# Mutating an antibody Fv against the HAPLN3 Link domain

The target was the Link domain of mouse hyaluronan and proteoglycan link protein 3 (HAPLN3). The site in question spanned a helix, neighbouring strands and the surrounding loops.

Target sequence: GRVYYLENPKKLTLLEAREACQEDGAQISTVGQLFAAWKFRGLDRCDAGWLADGSARYPIVHPRLNCGPPEPGVRTFGFPDPHTRYGVYCYV

Starting Fv: VH: QVQLVQSGAEVKKPGASVKVSCKAFGYTLNIYNIHWVRQAPGQGLEWVGWIFLHNGNANYAQKFQGRVTMTRDTSISTAYMELSRLRSDDTAVYYCAREGTNYIGLGIWGQGTMVTVSS VL: DIQMTQSPSSVSASVGDRVTIACRASESTDGFVNWYQQRPGKAPQLLIYADDFLQSGVPSRFSGSGSGTDFTLTINSLQPEDFATYYCQQPYGRSPTFGGGTKLEIK

The predicted pose of the binder on its target:
Amino acid sequence: GRVYYLENPKKLTLLEAREACQEDGAQISTVGQLFAAWKFRGLDRCDAGWLADGSARYPIVHPRLNCGPPEPGVRTFGFPDPHTRYGVYCYV
Amino acid sequence: QVQLVQSGAEVKKPGASVKVSCKAFGYTLNIYNIHWVRQAPGQGLEWVGWIFLHNGNANYAQKFQGRVTMTRDTSISTAYMELSRLRSDDTAVYYCAREGTNYIGLGIWGQGTMVTVSS
Amino acid sequence: DIQMTQSPSSVSASVGDRVTIACRASESTDGFVNWYQQRPGKAPQLLIYADDFLQSGVPSRFSGSGSGTDFTLTINSLQPEDFATYYCQQPYGRSPTFGGGTKLEIK
């Protein structure tokens, strides 16, 4: 399977994010799936996206200004209110 | 070179509060979760909660809701855990720990702070 | 919350033995399990993350495996420094949770 950031014209609530992945023929990604994509497939996005556990995260392979710390890693915004709007990471 | 250093041991009476500090060295504190984990004497590890230091958002284990508050002061690279209305079964070593940058585990731990609650 | 049940709670073994420690989640997870080693009087140390990745500096005699609800830590050819308590942890959701621990003692 593959993890991808869903290109969508609007940011999404958590519920909308789950639905958007399903409409795209995928499922909302788990944290473990995002970690594996970052670690083994080099997924690098400075874009916060919802995950299945209700966290919002983004994966950085190449550190850069305004994208978290100066080392690679999967960043987190914790567990925001589900009505907050972010992108989404989907899994196929 | 990355290190978490905690405040010293505390002895408290039932009903009091305790505030434990966790100071970070060797990195910028503001973008990682700090977890608090406790261990009663002879017992296992028990997750208390975590705080995202950038924005101060915290999540607490249900058992501690209403009694624990996690805060931070990013200007001095320090996280805090305050536990109120202490009981004897709150006697434990309290650890702070940080998620590692390359994995999702708790790769950096403070040395622990013994909190003893006795009459 | 997902409960993590470890077994056995303690085990006695000799240097050179092979030991397997089990951890069961109360619900099937899509995620990974981490393992920690804790020596007496010390803070826990991350040993294995994401089921089977060894933390830097951890000897190859340690291995992890598992899927669904059942996870194991295996130590091949025990060494004196391996006598410690081991904890599994599910790191996902609002409440990461630890197993109850397995104390590995010298026979």

HC and LC denote the antibody's heavy and light chains, each numbered sequentially rather than by an antibody scheme. Every structure and binding outcome here was a computed prediction, and none was measured. Each step was made on the baseline, the best design up to that point.

## Step 1: HC Asn102

Mutating HC asparagine 102 to isoleucine was predicted to be probably unfavorable for binding. It replaced a polar amide in CDR-H3 with a branched hydrocarbon, but neither the starting Fv nor the mutant docked convincingly, so no contact could explain the result. The starting design remained the baseline.

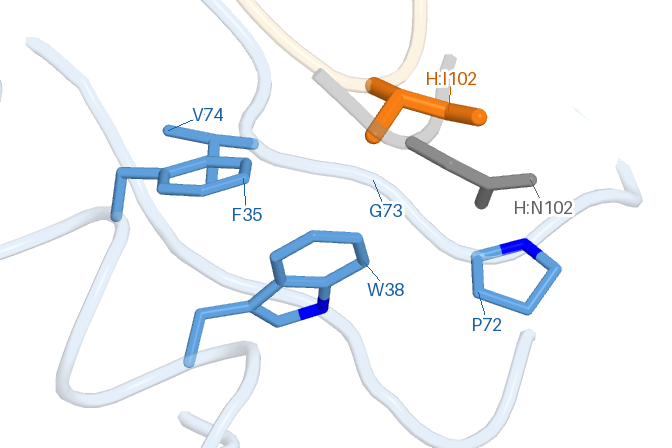
HC asparagine 102 (gray) to isoleucine (orange), with target residues including Phe35, Trp38 and Val74 in blue. In every panel, a dashed line is a polar contact in that particular model; the text counts only contacts that most of the models share.

## Step 2: HC Thr101

As a result of changing HC threonine 101 to serine, predicted affinity was probably lost. This CDR-H3 mutation kept the hydroxyl and removed a methyl group. With the Fv's placement still uncertain, the methyl's role could not be read, and threonine stayed.

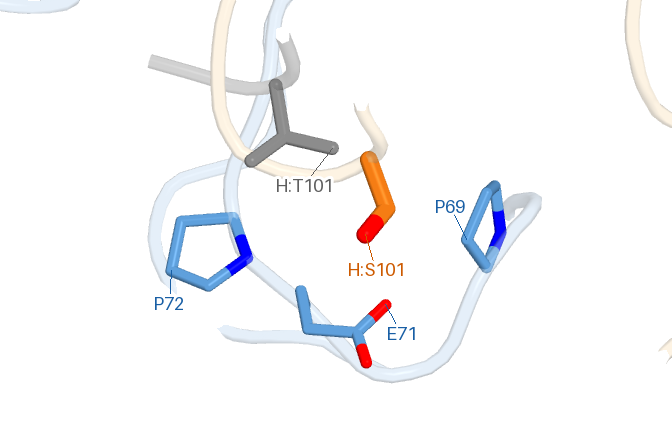
HC threonine 101 to serine, with target Pro69, Glu71 and Pro72.

## Step 3: LC Phe32

Given LC phenylalanine 32 to threonine, the model expected binding that was probably diminished. CDR-L1 gave up an aromatic ring for a small polar group, though there was no reliable complex to show what either touched. The mutation was dropped.

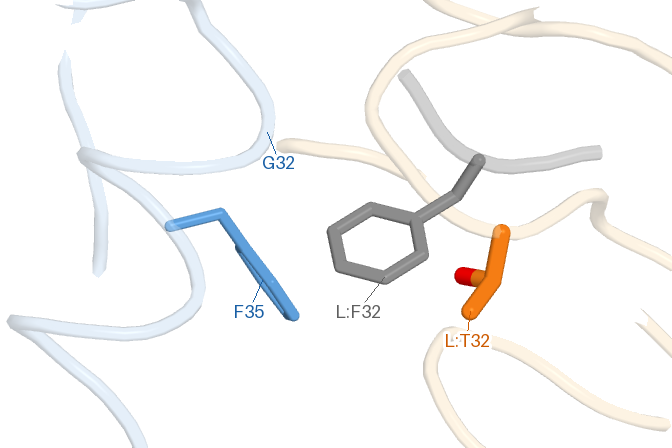
LC phenylalanine 32 to threonine, with target Gly32 and Phe35.

## Step 4: HC Thr101

Modelled binding with HC threonine 101 mutated to leucine was probably impaired. A larger, greasier side chain settled the docking no better than serine had, leaving the cause unclear. The baseline was unchanged.

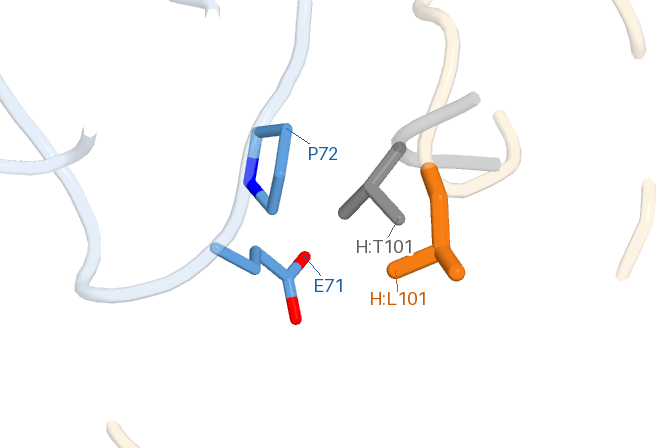
HC threonine 101 to leucine, with target Glu71 and Pro72.

## Step 5: LC Tyr92

LC tyrosine 92 to phenylalanine was predicted to make binding stronger. The Fv now took up a credible pose, with this CDR-L3 ring against target Val31. Removing the hydroxyl plausibly suited that nonpolar neighbour, although the tyrosine had no dependable pose for comparison. This mutant became the baseline.

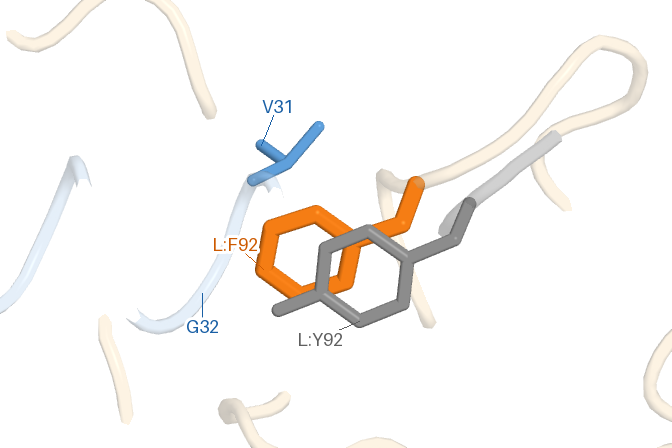
LC tyrosine 92 to phenylalanine, with target Val31 and Gly32.

## Step 6: HC Trp50

Taken alone, the HC tryptophan 50 to histidine variant was expected to bind about as tightly as the baseline. In CDR-H2, the indole had covered target Gly78 and Phe79, whereas the smaller imidazole met only Phe79.

HC Phe52 and Asn59 also came against target Phe79, and HC Asn102 reached target Pro69. Those gains may have offset the loss of HC Ile31 on target Pro69, HC Ile104 on target Phe35, and the hydrogen bond from HC Tyr32 to target Glu71. Tryptophan was retained.

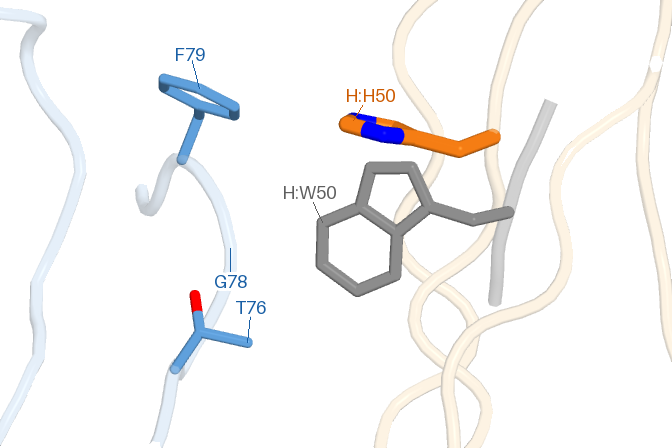
HC tryptophan 50 to histidine, with target Thr76, Gly78 and Phe79.

## Step 7: HC Ile31, Asn33, Thr101 and Ile104

Together, HC isoleucine 31 to tyrosine, asparagine 33 to methionine, threonine 101 to serine and isoleucine 104 to proline were predicted to be favorable for binding. In CDR-H1, position 31 moved from target Pro69 to Phe77. HC Asn33 had only grazed target Thr76, while methionine lay against target Phe79, a natural pairing of thioether and aromatic ring.

In CDR-H3, position 101 left target Glu71 and brushed target Val74 and Arg75. Position 104 lost target Phe35 without finding a stable partner, and framework LC Tyr49 picked up that ring. All four mutations were carried forward, and none could be credited separately.

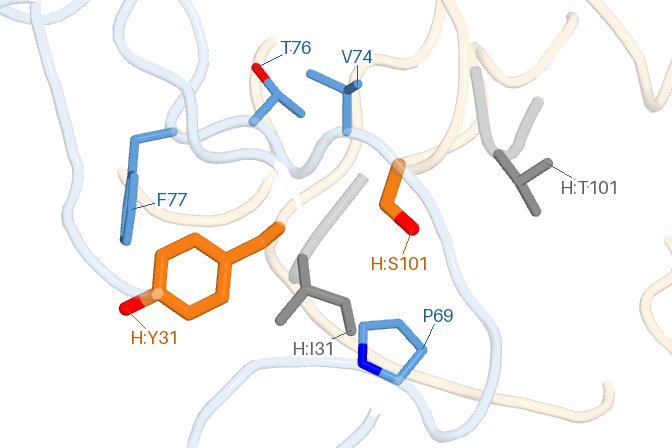
HC threonine 101 to serine and isoleucine 31 to tyrosine, with the old binder laid onto the new pose beside target Pro69, Val74, Thr76 and Phe77.

## Step 8: HC Tyr103

With HC tyrosine 103 mutated to phenylalanine, predicted affinity was gained. Both versions of this CDR-H3 ring rested on target Phe35, so the contacts alone did not explain the difference. One possibility was that the hydroxyl had been costly to bury beside a hydrophobic part of the helix. Phenylalanine joined the baseline.

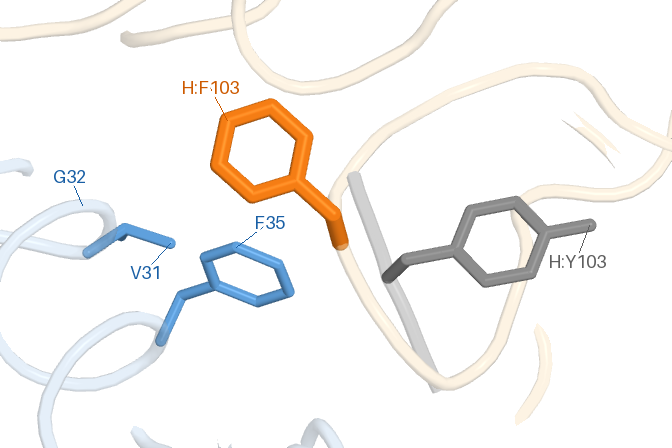
HC tyrosine 103 to phenylalanine, with target Val31, Gly32 and Phe35.

## Step 9: LC Pro91

Given LC proline 91 to arginine, the model expected greatly diminished binding. The CDR-L3 proline had made no lasting target contact, while arginine formed a salt bridge with target Asp53 and leaned on target Phe79.

However, the Fv shifted. HC Phe103 slid from target Phe35 to Lys39, HC Pro104 left target Val31, which it had by now engaged, and HC Tyr31 moved from target Phe77 to Pro69. The ion pair apparently could not repay the disturbed packing, and proline stayed.

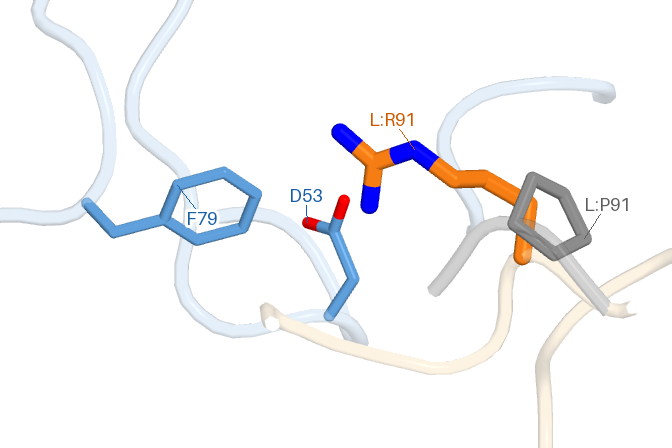
LC proline 91 to arginine, with the old binder laid onto the new pose beside target Asp53 and Phe79.

## Step 10: HC Glu99

Modelled binding with HC glutamate 99 mutated to valine was severely impaired. This CDR-H3 carboxylate had formed a salt bridge with target Arg57, and valine found no steady partner. HC Pro104 also lost target Val31, and LC Ala50 lost target Phe35. New CDR-H1 packing along target Gly68 to Pro70 did not compensate, suggesting that the charge pair helped anchor the interface. Glutamate was kept.

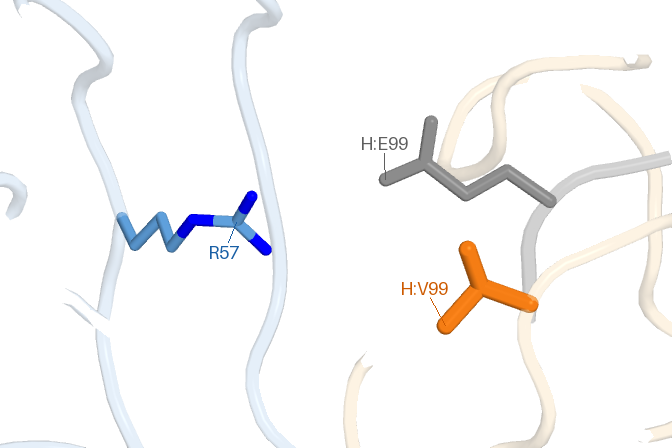
HC glutamate 99 to valine, with target Arg57.

## Step 11: HC Tyr31

On this prediction, HC tyrosine 31 to histidine made binding essentially no different. Tyrosine had lain against target Phe77, while histidine only skimmed target Thr76, and LC Phe92 added a contact with target Gly32. The tyrosine's packing therefore seemed dispensable or easily offset. The baseline kept tyrosine.

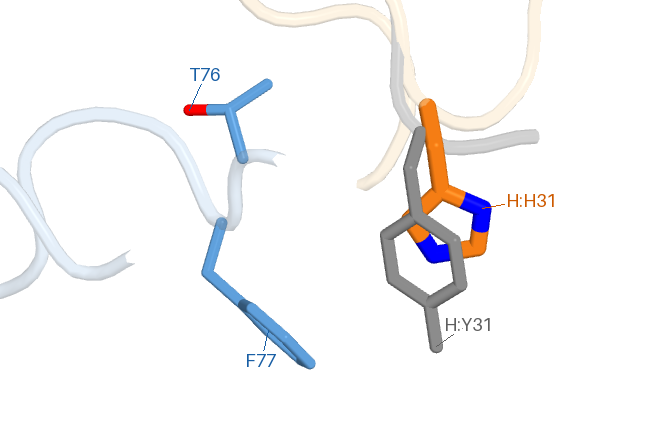
HC tyrosine 31 to histidine, with target Thr76 and Phe77.

## Step 12: HC Pro104

Taken alone, the HC proline 104 to tyrosine variant was expected to bind far less tightly than the baseline. Proline had sat against target Val31. Tyrosine spread over target Val31, Gly32 and Phe35 and hydrogen-bonded to their backbone, and further hydrogen bonds appeared elsewhere.

Yet LC Phe53 lost target Phe35, and LC Phe92 lost target Val31. The bulky ring may have crowded these LC aromatics off the helix, costing more than its own contacts were worth. Proline remained.

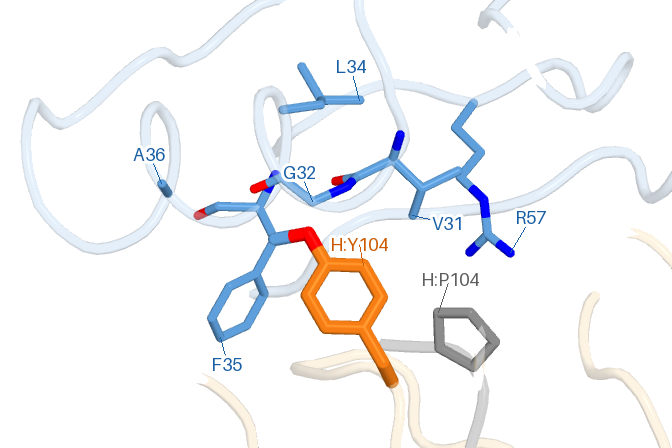
HC proline 104 to tyrosine, with target residues including Val31, Gly32, Phe35 and Arg57.

## Step 13: HC Met33

HC methionine 33 to aspartate was predicted to be unfavorable for binding. Packing against target Phe79 gave way to a glancing contact with target Thr76, and the Fv moved. HC Trp50 lost target Phe79, while HC Tyr31 and Phe52 left target Phe77 for other partners. A short, charged side chain was presumably a poor match for this aromatic patch, and methionine stayed.

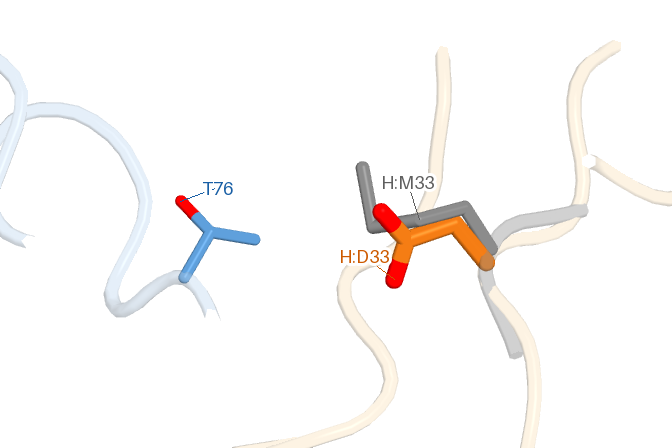
HC methionine 33 to aspartate, with the old binder laid onto the new pose beside target Thr76.

## Step 14: HC Tyr27, Trp50, Asn57 and Glu99

As a result of HC tyrosine 27 to arginine, tryptophan 50 to leucine, asparagine 57 to leucine and glutamate 99 to threonine, much predicted affinity was lost. In CDR-H1, arginine formed a salt bridge with target Glu71, on a loop the tyrosine had only brushed. Neither CDR-H2 leucine held target Phe79, which tryptophan had covered and asparagine had grazed, and threonine gave up the bridge to target Arg57.

The pose changed, breaking contacts with target Phe35 and Phe77. Step 10 made the missing glutamate a likely contributor, though the other mutations could have shared the blame. None was kept.

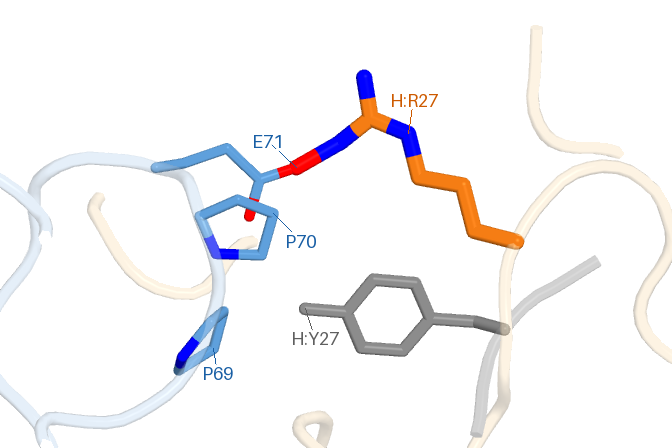
HC tyrosine 27 to arginine, with target Pro69, Pro70 and Glu71.

## Step 15: HC Asn102

Given HC asparagine 102 to isoleucine, the model expected improved binding. Both residues lay against target Trp38, but the hydrocarbon plausibly suited the indole better. Next door, HC Ser101 gained a hydrogen bond to the backbone of target Pro72, while HC Tyr31 moved from target Phe77 to Gly68 and Pro69.

Isoleucine entered the baseline. The same mutation had looked probably harmful in step 1, so its value seemed to depend on a loop already seated on the target.

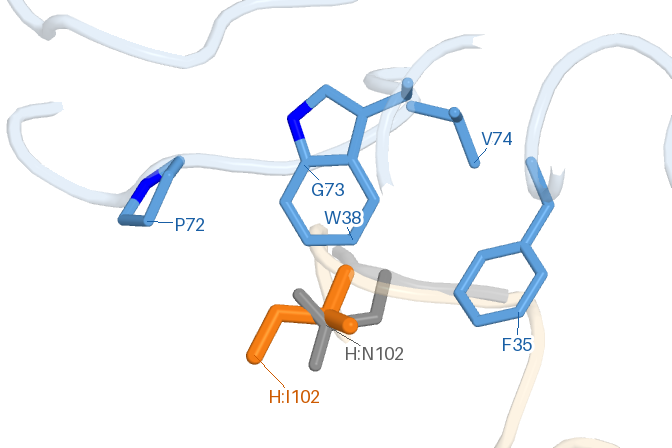
HC asparagine 102 to isoleucine, with target Phe35, Trp38 and Pro72 to Val74.

## Step 16: HC Gly107

Modelled binding with HC glycine 107 mutated to aspartate was slightly improved. Neither residue at this CDR-H3 position made a persistent contact with the target, so the interface offered no direct explanation. The aspartate was carried forward.

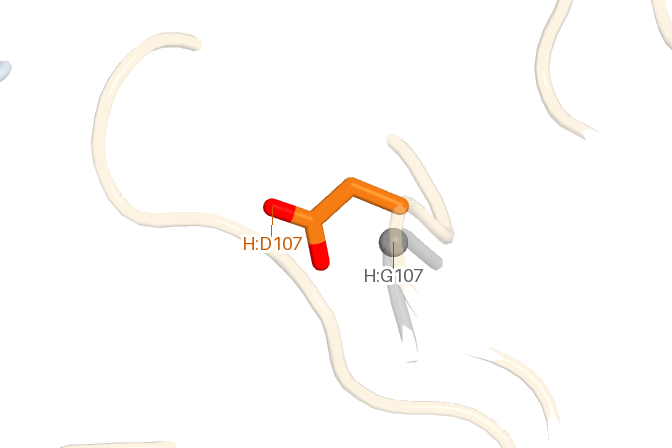
HC glycine 107 to aspartate, with no target residue close enough to be drawn.

## Step 17: HC Ala58 and Ile102, LC Phe32 and Pro91

Combining HC alanine 58 to threonine, HC isoleucine 102 to glutamate, LC phenylalanine 32 to leucine and LC proline 91 to arginine was predicted to make binding weaker. HC position 58, in CDR-H2, stayed out of steady contact. The glutamate still met target Trp38 but brought a charge beside it, and LC position 32 moved from target Gly32 to Val31.

Unlike proline, the arginine reached target Phe79, this time lying near the like charge of target Arg57. HC Met33 lost target Phe79, LC Phe53 lost target Lys39, and LC Phe92 lost target Val31. Either new charge could have hurt, but their effects were not separable. The baseline stood.

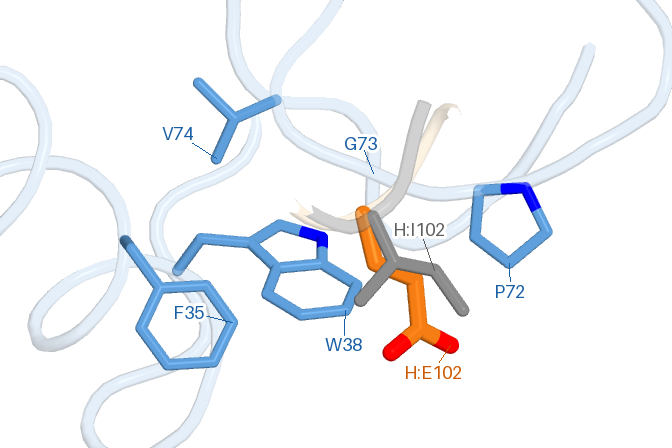
HC isoleucine 102 to glutamate, with target Phe35, Trp38 and Pro72 to Val74.

## Step 18: HC Ser101

Taken alone, the HC serine 101 to phenylalanine variant was expected to bind about as tightly as the baseline. It traded the hydrogen bond to target Pro72 for packing against target Pro69 and Arg75, while the main-chain hydrogen bond with target Val74 survived. HC Phe52 lost target Gly78, and HC Arg98 lost its salt bridge with target Glu71. Gains and losses appeared to cancel, and serine stayed.

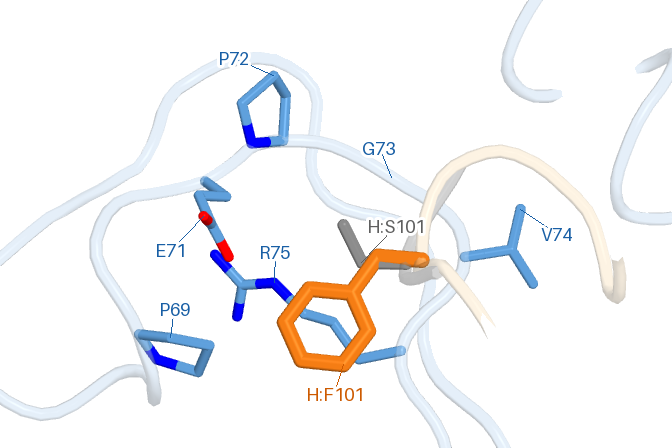
HC serine 101 to phenylalanine, with target Pro69 and Glu71 to Arg75.

## Step 19: HC Trp50, Phe52, Ser101 and Ile102

Together, HC tryptophan 50 to phenylalanine, phenylalanine 52 to glutamine, serine 101 to histidine and isoleucine 102 to methionine were predicted to be strongly unfavorable for binding. HC positions 50 and 102 kept target Phe79 and Trp38, respectively. The CDR-H2 ring at 52 had spanned target Thr76 to Gly78, but glutamine held only Gly78, adding a hydrogen bond to its backbone. Histidine made the same contacts as phenylalanine had in step 18.

Despite some new packing elsewhere, target Glu71 lost HC Tyr32 and Arg98, and target Phe79 lost HC Met33. The damage could not be assigned to one mutation, and the set was discarded.

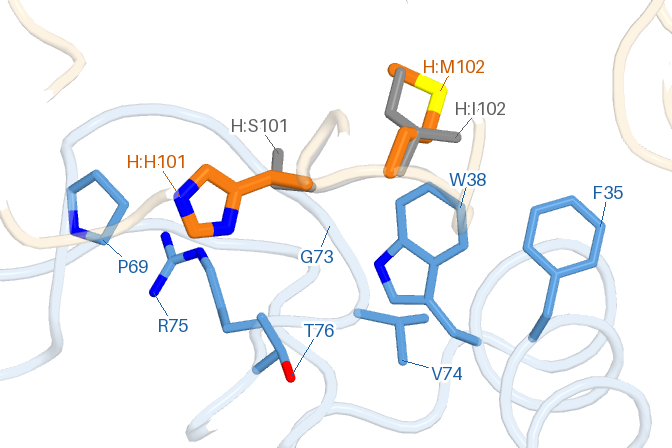
HC serine 101 to histidine and isoleucine 102 to methionine, with target residues including Trp38, Pro69, Val74 and Arg75.

## The final design and what the target favored

The best design was the baseline from step 16, predicted to bind far better than the start. It carried LC Phe92 and HC Tyr31, Met33, Ser101, Ile102, Phe103, Pro104 and Asp107.

Final Fv: VH: QVQLVQSGAEVKKPGASVKVSCKAFGYTLNYYMIHWVRQAPGQGLEWVGWIFLHNGNANYAQKFQGRVTMTRDTSISTAYMELSRLRSDDTAVYYCAREGSIFPGLDIWGQGTMVTVSS VL: DIQMTQSPSSVSASVGDRVTIACRASESTDGFVNWYQQRPGKAPQLLIYADDFLQSGVPSRFSGSGSGTDFTLTINSLQPEDFATYYCQQPFGRSPTFGGGTKLEIK

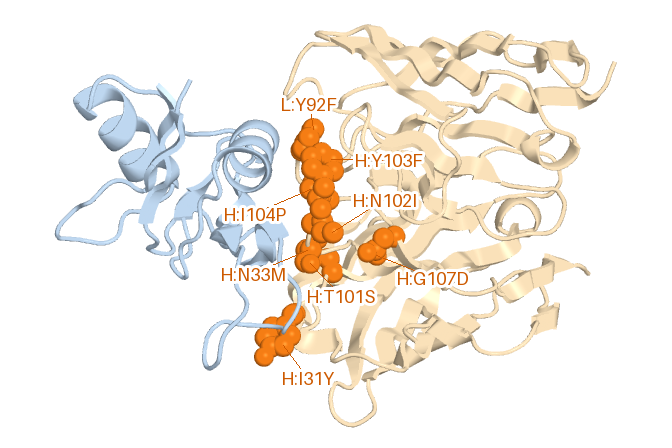
The whole final complex, with the target pale blue, the binder pale orange and side chains that differ from the start as orange spheres.

Along the target helix, the predictions favored nonpolar side chains: LC Phe92 on target Val31, HC Phe103 on target Phe35 and HC Ile102 on target Trp38, each supported by a single mutation. LC Tyr49, Ala50 and Phe53 completed the packing around target Phe35, with LC Asp30 hydrogen-bonding at the start of the helix.

Across target Thr76 to Phe79, the favored surface was again hydrophobic, built from HC Met33, Trp50 and Phe52. The best-supported polar anchor was the acidic HC Glu99 opposite target Arg57, while HC Tyr32 and Arg98 held target Glu71. There was latitude for histidine at HC 31 or 50, and for phenylalanine at HC 101, where the bond to target Val74 used the main chain.

The predictions argued against removing the HC 99 carboxylate, putting aspartate at HC 33, or replacing the compact prolines at LC 91 and HC 104 with arginine and tyrosine, respectively. Overall, they favored preserving the hydrophobic packing of both chains over adding salt bridges or hydrogen bonds at its expense.